# Tuning a nanobody against dodecin

Dodecin is a small flavin-binding protein, and the binder here is a nanobody, a single antibody domain.

Target sequence: MSDHVYKQIELTGSSTQSIQHAIENAIEKASRTLRNLHWFEVTDTRGHIESGKVIHWQVSLKVGLRIED

Starting nanobody: QVQLQESGGGLVAAGGSLRLSCAASGNTFNIKTTGWYRQAPGKERELVASILSIGFTWYADSVKGRFTISRDNAKNTVYLAMASLKPEDTAVYYCAANSRTLRIPFDRDEDFWDYWGQGTQVTVSS

A model of the two together, with the target as the first chain:
């Protein structure tokens, strides 16, 4: 059993391409300055519509950062 | 409850392909996350691929480009297509599922997965 403690942050990733890219963009950018990213959880997905088309995807995430001892 | 059954393992020559299946039965409506783990003799289990019910997929670096995870909701089955197999891919492969969250655990968290299959052996001969 693991008794780890996690600090959580919330992110919204975005992409003109897909939900996949929206999530990946958010995690990649967060990892540039934050350490010990251990998990994420999708909390919401959204699309922006313009002229009858989905032009933009947004995905909200909770991300767990493990606190080191 | 949910029962998971793996199939499709076997002996294959290096460079070959296999497709593993993870069939789910029971109350499968709420499955949010499915993952494939593997365990070689004397090693810890490692997560090799995951799929969220919203379609997001993730792969370990060691299998990226060679393995593909996919889902068939009509059959309640998740597949792991394995190509360009190497002797180091030899392991027992397990599927696991979570019904609570759209989450991918990258550390060992034995409480994350609600259900586990029994495993299927993949052996890659050189």
């Amino acid at each position: 059993m693991s008794d780890h403690v996690y600090k959580q942050i919330e992110l919204t990733g975005s992409s003109t391409q897909s939900i996949q890219h929206a999530i990946e963009n958010a995690i990649e950018k967060a990892s540039r300055t934050l350490r010990n990213l251990h998990w994420f959880e999708v909390t919401d997905t959204r699309g922006h519509i313009e002229s009858g088309k989905v032009i933009h995807w947004q995905v909200s995430l909770k991300v767990g950062l493990r606190i080191e001892d | 409850q949910v029962q998971l059954q793996e199939s499709g393992g076997g002996l294959v020559a290096a460079g070959g392909s296999l497709r593993l299946s993870c069939a789910a039965s029971g109350n499968t409506f709420n499955i949010k996350t499915t993952g494939w783990y593997r365990q070689a003799p004397g090693k810890e289990r490692e997560l090799v691929a995951s799929i969220l019910s919203i379609g997001f997929t993730w792969y370990a670096d060691s299998v990226k480009g060679r393995f593909t995870i996919s889902r068939d909701n009509a059959k309640n089955t998740v597949y792991l297509a394995m190509a360009s197999l190497k002797p180091e891919d030899t392991a027992v492969y397990y599927c696991a599922a979570n019904s609570r969250t759209l989450r991918i655990p990258f550390d060992r968290d034995e409480d994350f997965w609600d259900y586990w299959g029994q495993g299927t052996q993949v052996t890659v001969s050189s």

The site combines a β-strand running from His38 to Val42 with a helix bearing Gln20 and Ile23. The nanobody's CDR3 loop lies along the strand, where its Leu102 and Ile104 form backbone hydrogen bonds with the target's Val42 and Phe40. From CDR2, Phe56 reaches the helix. Numbering is sequential along each chain and follows no antibody scheme.

Structures and binding effects alike come from computer models, with nothing measured. Each trial makes substitutions in the best nanobody so far, called the reference, and is compared with it.

## Trial 1: L102P and D107S

Together, L102P and D107S are predicted to impair binding. The variant cannot be placed reliably on dodecin, so its contacts are unknown. Proline lacks a backbone NH and could disrupt the pairing of position 102 with the target's Val42, while Asp107 only grazed the target. The starting design remains the reference.

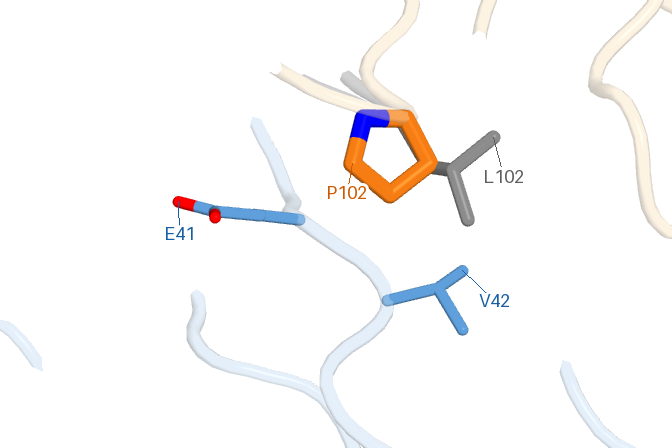
L102P beside the target's Glu41 and Val42, with the old side chain in gray, the new one in orange and target residues in blue. These views use one predicted model apiece and draw its polar contacts as dashes; the discussion ignores those that don't recur across predictions.

## Trial 2: T101S, P105F and W113Y

With T101S, P105F and W113Y, predicted affinity increases sharply. Pro105 had no lasting contact, whereas Phe105 rests against the target's Tyr6 and Trp39. Ser101 stays against dodecin's Glu41, which gains a salt bridge from the nanobody's Arg103, and position 113 remains off the interface. The new aromatic contact is the likeliest contributor, though it is not tested alone. This variant becomes the reference.

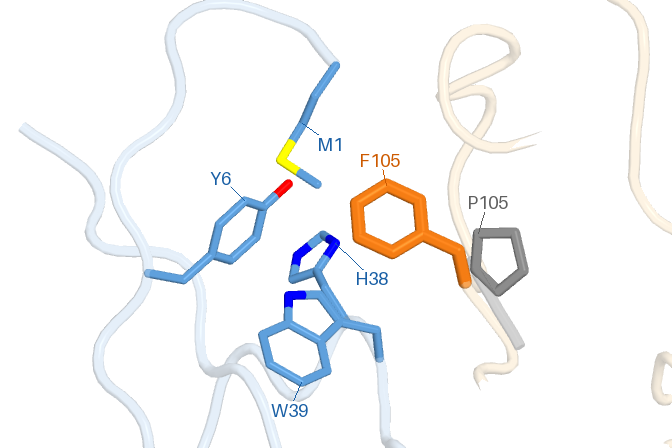
P105F with the target's Met1, Tyr6, His38 and Trp39.

## Trial 3: W58F and L102M

The variant carrying W58F and L102M scores above the reference. Position 58 has no persistent contact before or after. Met102, like leucine, pairs with the backbone of the target's Val42 and leans on its side chain. Hydrogen bonds appear from the nanobody's Ser101 to Glu41 and from its Glu110 to Tyr6. Flexible methionine may let the loop settle, but the contacts do not single out either substitution. Both are carried forward.

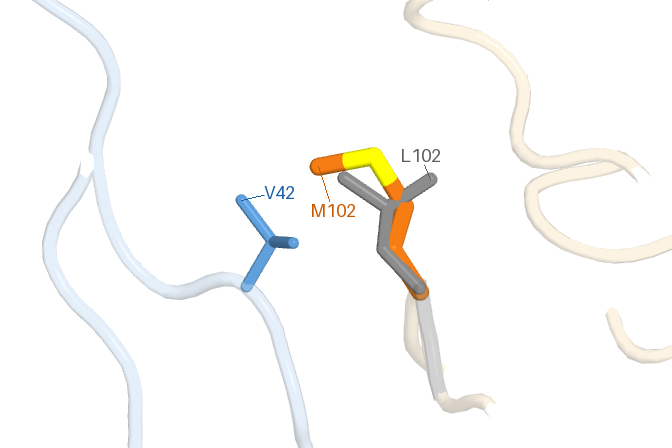
L102M next to the target's Val42.

## Trial 4: S101F, M102W and F106L

Predicted binding is greatly reduced by S101F, M102W and F106L. Phe101 still touches the target's Glu41 but cannot hydrogen-bond to it, while Trp102 retains the Val42 contacts. Phe106 spanned dodecin's Ile27 and the stretch from Leu37 to Phe40, and the smaller leucine loses Ile27 and Trp39. Glu110's bond to the target's Tyr6 also goes. Polar and hydrophobic losses probably both matter, and the reference stands.

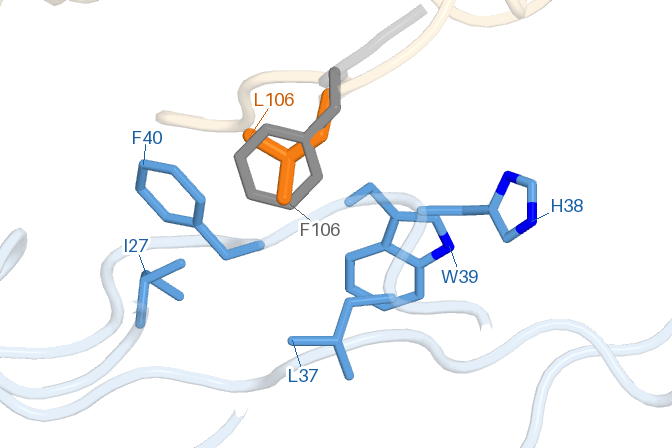
F106L among the target's Ile27, Leu37, His38, Trp39 and Phe40.

## Trial 5: F56W, F105E and R108I

Combining F56W, F105E and R108I makes predicted affinity decrease steeply. No dependable binding arrangement emerges. Phe56 had nestled among the target's Gln20, Ile23, Glu24 and Phe40, where tryptophan may be too large. Glutamate at 105 puts a charge where a ring met dodecin's His38 and Trp39. Arg108 had no regular partner to lose. None of these is kept.

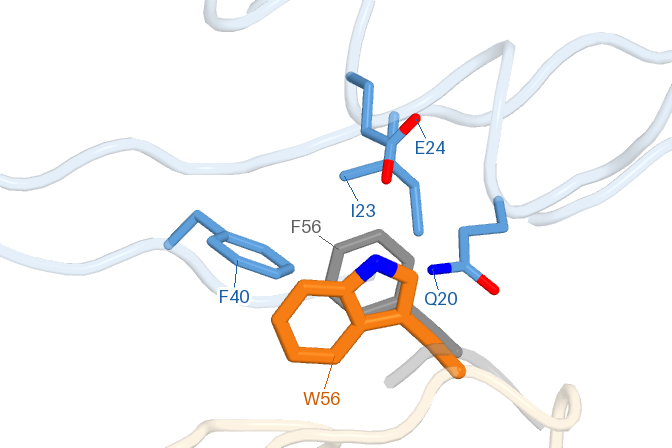
F56W with the target's Gln20, Ile23, Glu24 and Phe40.

## Trial 6: F105L, R108M and E110K

This combination of F105L, R108M and E110K scores below the reference. Leu105 keeps contact with the target's Trp39 but not His38. The charge reversal at 110 removes hydrogen bonds to dodecin's Tyr6 and His38, and Met108 stays clear of the target. The nanobody's Asp107 picks up a bond to His38, apparently too little to offset these losses and that of the Ser101 bond to Glu41. The variant is set aside.

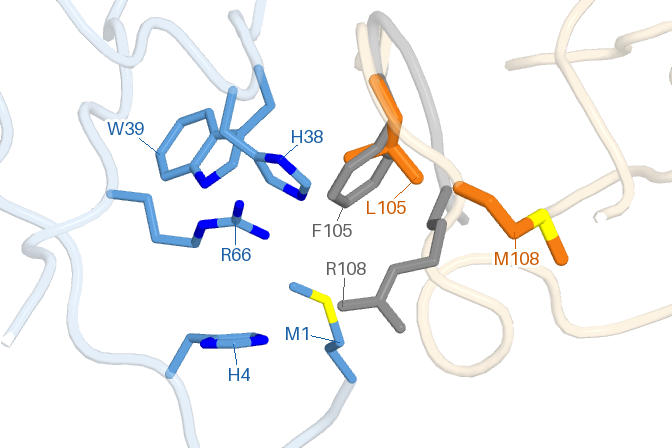
F105L and R108M with the target's Met1, His4, His38, Trp39 and Arg66.

## Trial 7: I54F and S101N

I54F with S101N is predicted to impair binding severely. Ile54 touched the target's Val42, and Phe54 reaches further, to Ile19 and Ile23. Yet the nanobody's Met102 loses its side-chain contact with Val42, suggesting that the ring crowds it out. Asn101 fails to keep serine's hydrogen bond to dodecin's Glu41, and the Glu110 bond to Tyr6 disappears. The reference is retained.

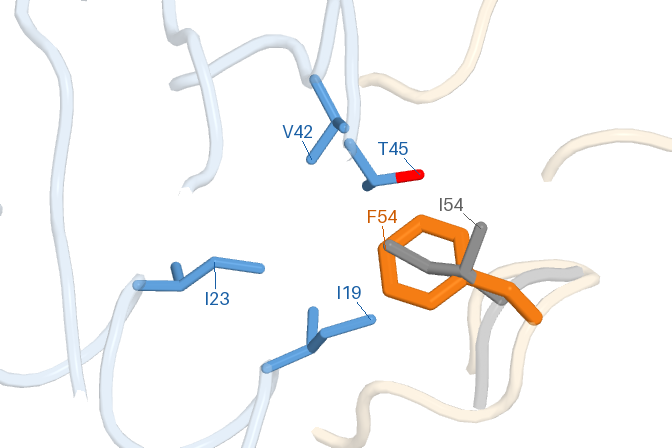
I54F with the target's Ile19, Ile23, Val42 and Thr45.

## Trial 8: G55R, T57P and F106I

After G55R, T57P and F106I, predicted affinity decreases substantially. The model finds no convincing placement, and each substitution offers a possible reason. Arginine adds bulk where Gly55 skimmed the target's Gln20, proline may disturb the backbone hydrogen bond from position 57 to Gln20, and isoleucine lacks the broad ring of Phe106. All are discarded.

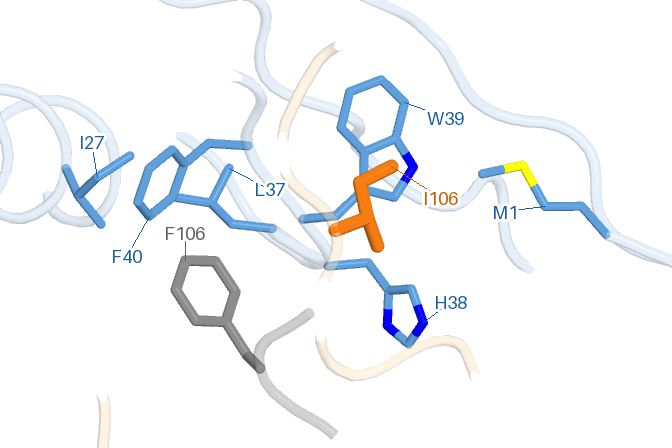
F106I, with the variant laid onto the earlier design's pose, near the target's Met1, Ile27, Leu37, His38, Trp39 and Phe40.

## Trial 9: L52A, S101K and I104V

The design with L52A, S101K and I104V scores far below the reference. Its position on dodecin is too uncertain to read contacts from. Leu52 brushed the target's Phe40 and Val42, and Ile104 sat against Phe40, so shrinking both may leave a hydrophobic gap. Lys101 replaces a hydrogen-bonding serine and could in principle pair with dodecin's Glu41, but its own effect is hidden here. The reference does not change.

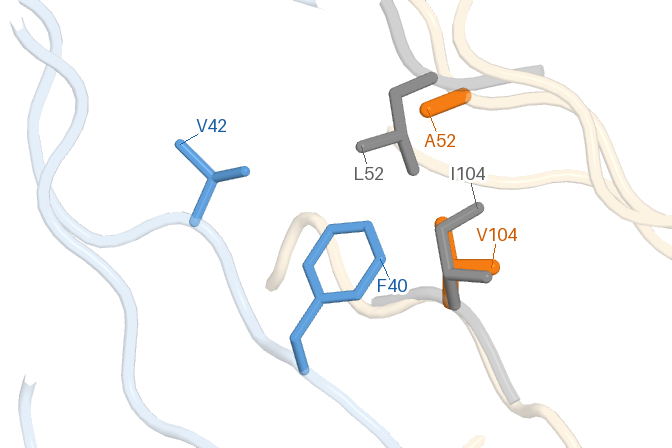
I104V and L52A beside the target's Phe40 and Val42.

## Trial 10: R103Y, I104V and F106L

Introducing R103Y, I104V and F106L reduces predicted binding. Tyr103 stays against the target's Glu41 but gives up arginine's salt bridge and its contact with Trp39. Val104 preserves the contacts with Phe40, while Leu106 only skims Leu37 and His38. The nanobody's Asp107 gains a bond to His38 as its Glu110 loses the one to Tyr6. Positions 103 and 106 look the likelier causes, and nothing is carried forward.

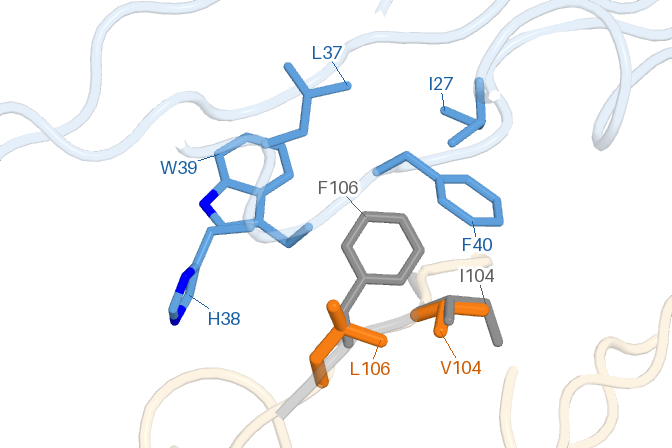
F106L and I104V with the target's Ile27, Leu37, His38, Trp39 and Phe40.

## Trial 11: L52F, I54M and F105L

Predicted affinity decreases markedly with L52F, I54M and F105L. No trustworthy complex is obtained. Leu52 and Ile54 both lay near the target's Val42, and a ring beside a longer chain may not fit there. Leu105 also removes the aromatic face that met dodecin's His38 and Trp39. The reference stays in place.

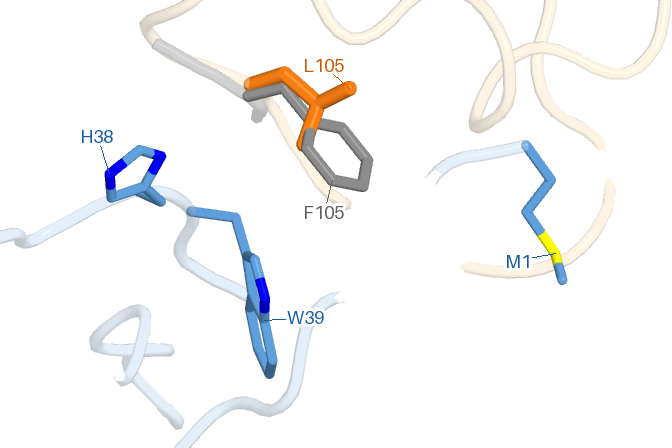
F105L near the target's Met1, His38 and Trp39.

## Trial 12: R103S, F105Y and R108K

R103S, F105Y and R108K yield a variant that scores below the reference. Ser103 touches the target's Glu41 without the salt bridge or the Trp39 contact. Tyr105 meets Trp39 but not His38, and Lys108 stays unengaged. The nanobody's Asp107 and Asp111 gain contacts with His38 and Met1, respectively, while Ser101 and Glu110 lose their hydrogen bonds and Phe106 leaves dodecin's Leu37. As in trial 10, losing Arg103 plausibly contributes. These substitutions are dropped.

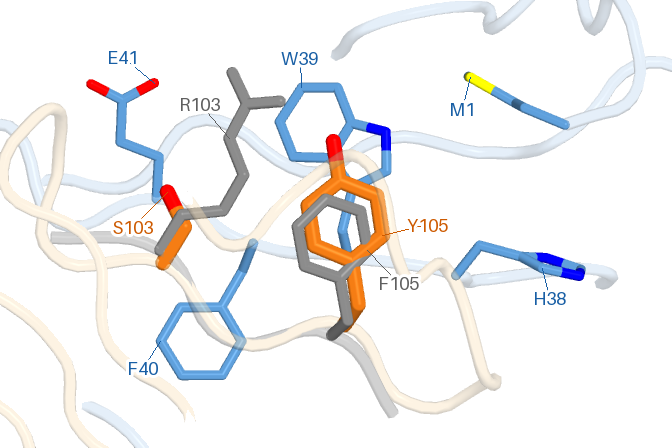
R103S and F105Y with the target's Met1, His38, Trp39, Phe40 and Glu41.

## Trial 13: M102L and F105P

Restoring starting residues through M102L and F105P is predicted to impair binding greatly. Leu102 keeps the contacts with the target's Val42, but Pro105 hardly reaches His38 and Trp39, and the Ser101 and Glu110 hydrogen bonds vanish. Since leucine was present during the large gain in trial 2, the missing ring at 105 is the stronger suspect. The reference keeps Met102 and Phe105.

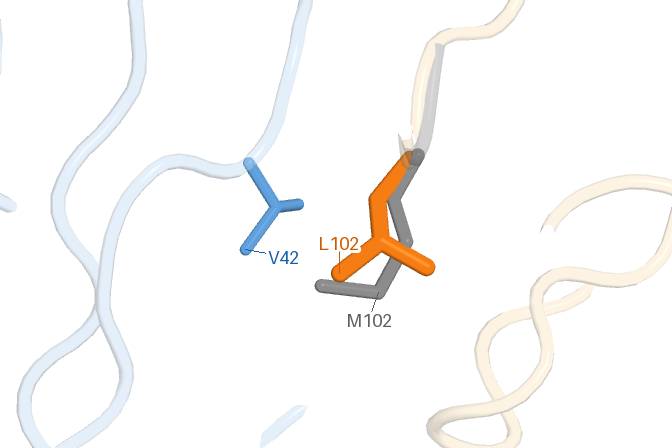
M102L beside the target's Val42.

## Trial 14: I104L and F106D

With I104L and F106D, the nanobody scores far below the reference. Leu104 maintains both backbone pairing and side-chain contact with the target's Phe40. Asp106 merely grazes His38, losing the backbone bond there and the hydrophobic contacts of phenylalanine. The nanobody's Ile54 gains dodecin's Ile19, but the Ser101 and Glu110 bonds are lost. A short, charged side chain seems ill suited to this largely nonpolar patch, and the variant is not adopted.

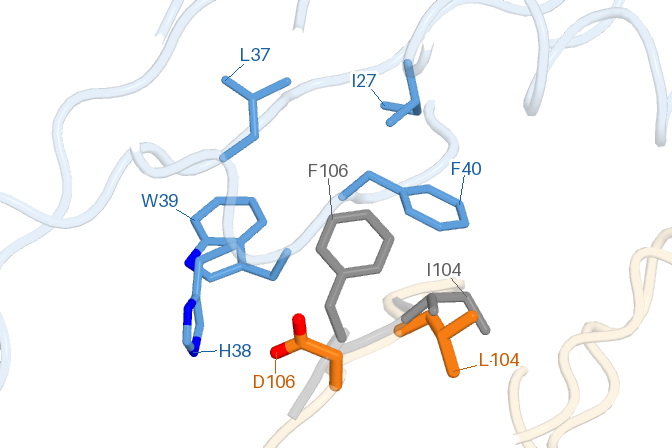
F106D and I104L with the target's Ile27, Leu37, His38, Trp39 and Phe40.

## Trial 15: L52W, F56Y and R108L

Under L52W, F56Y and R108L, predicted binding is heavily reduced. The model cannot settle on a placement. Tryptophan adds considerable bulk near the target's Phe40 and Val42, and tyrosine adds a hydroxyl where Phe56 fitted against the helix. Arg108 had no consistent contact, so crowding at CDR2 is a reasonable but unconfirmed explanation. The reference holds.

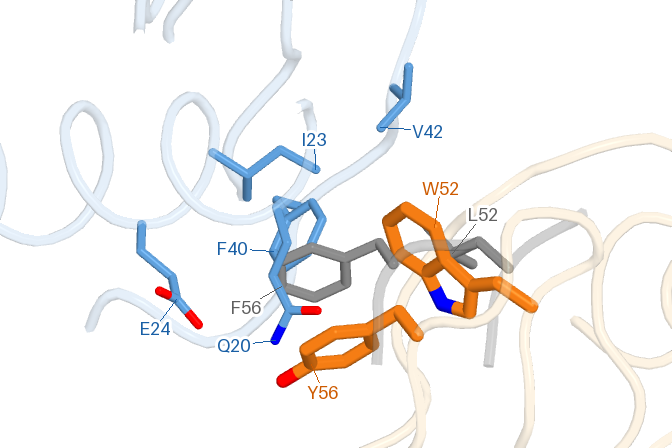
F56Y and L52W with the target's Gln20, Ile23, Glu24, Phe40 and Val42.

## Trial 16: T33V, S101R and R108G

T33V, S101R and R108G together are predicted to improve binding. Arg101 replaces serine's hydrogen bond with a salt bridge to the target's Glu41, joining Arg103. Position 33, in CDR1, and position 108 make no lasting contact before or after. The nanobody's Leu52 now sits against dodecin's Phe40, while Glu110's bond to Tyr6 is lost and so appears dispensable. The salt bridge is the most direct explanation, though it is not isolated. This variant becomes the reference.

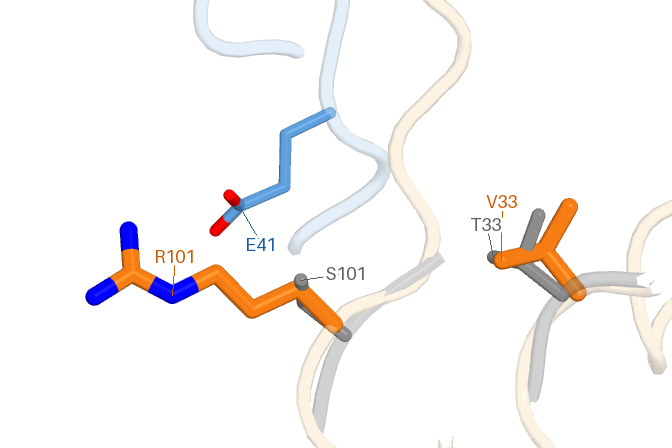
S101R and T33V with the target's Glu41.

## The resulting nanobody

The design from trial 16 is the best overall, with a confidently modelled interface and predicted binding far above the start. It carries T33V, W58F, T101R, L102M, P105F, R108G and W113Y.

Final sequence: QVQLQESGGGLVAAGGSLRLSCAASGNTFNIKVTGWYRQAPGKERELVASILSIGFTFYADSVKGRFTISRDNAKNTVYLAMASLKPEDTAVYYCAANSRRMRIFFDGDEDFYDYWGQGTQVTVSS

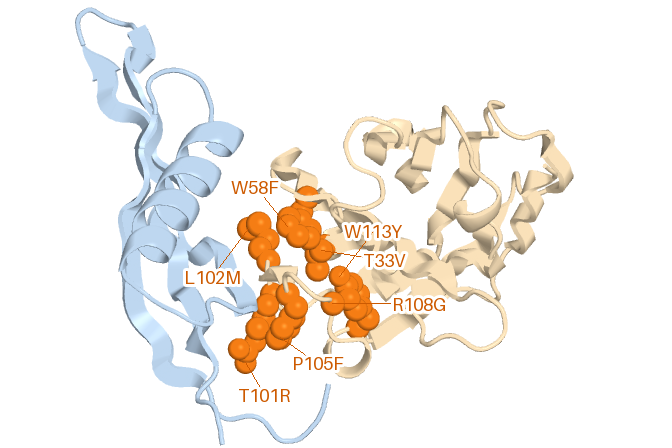
The whole final complex, with dodecin in pale blue, the nanobody in pale orange and side chains that differ from the start as orange spheres.

## What dodecin wants from a binder

Because substitutions always came in groups, preferences at single positions are inferences. The predictions favor a CDR3 whose backbone pairs with dodecin's strand, joining positions 102, 104 and 106 to the target's Val42, Phe40 and His38. Methionine, isoleucine and phenylalanine suit those positions, with Phe106 covering the patch from Ile27 to Phe40. Between them, the models favor arginines at 101 and 103 for the target's Glu41, and phenylalanine at 105 for its Trp39.

In CDR2, the predictions favor keeping Leu52 and Ile54 against dodecin's Phe40 and Val42, Phe56 against the helix, and the backbone bond from Thr57 to Gln20. They argue against extra bulk in this loop, proline at 57, 102 or 105, smaller or acidic replacements for Phe105 and Phe106, and giving up the positive charge at 103.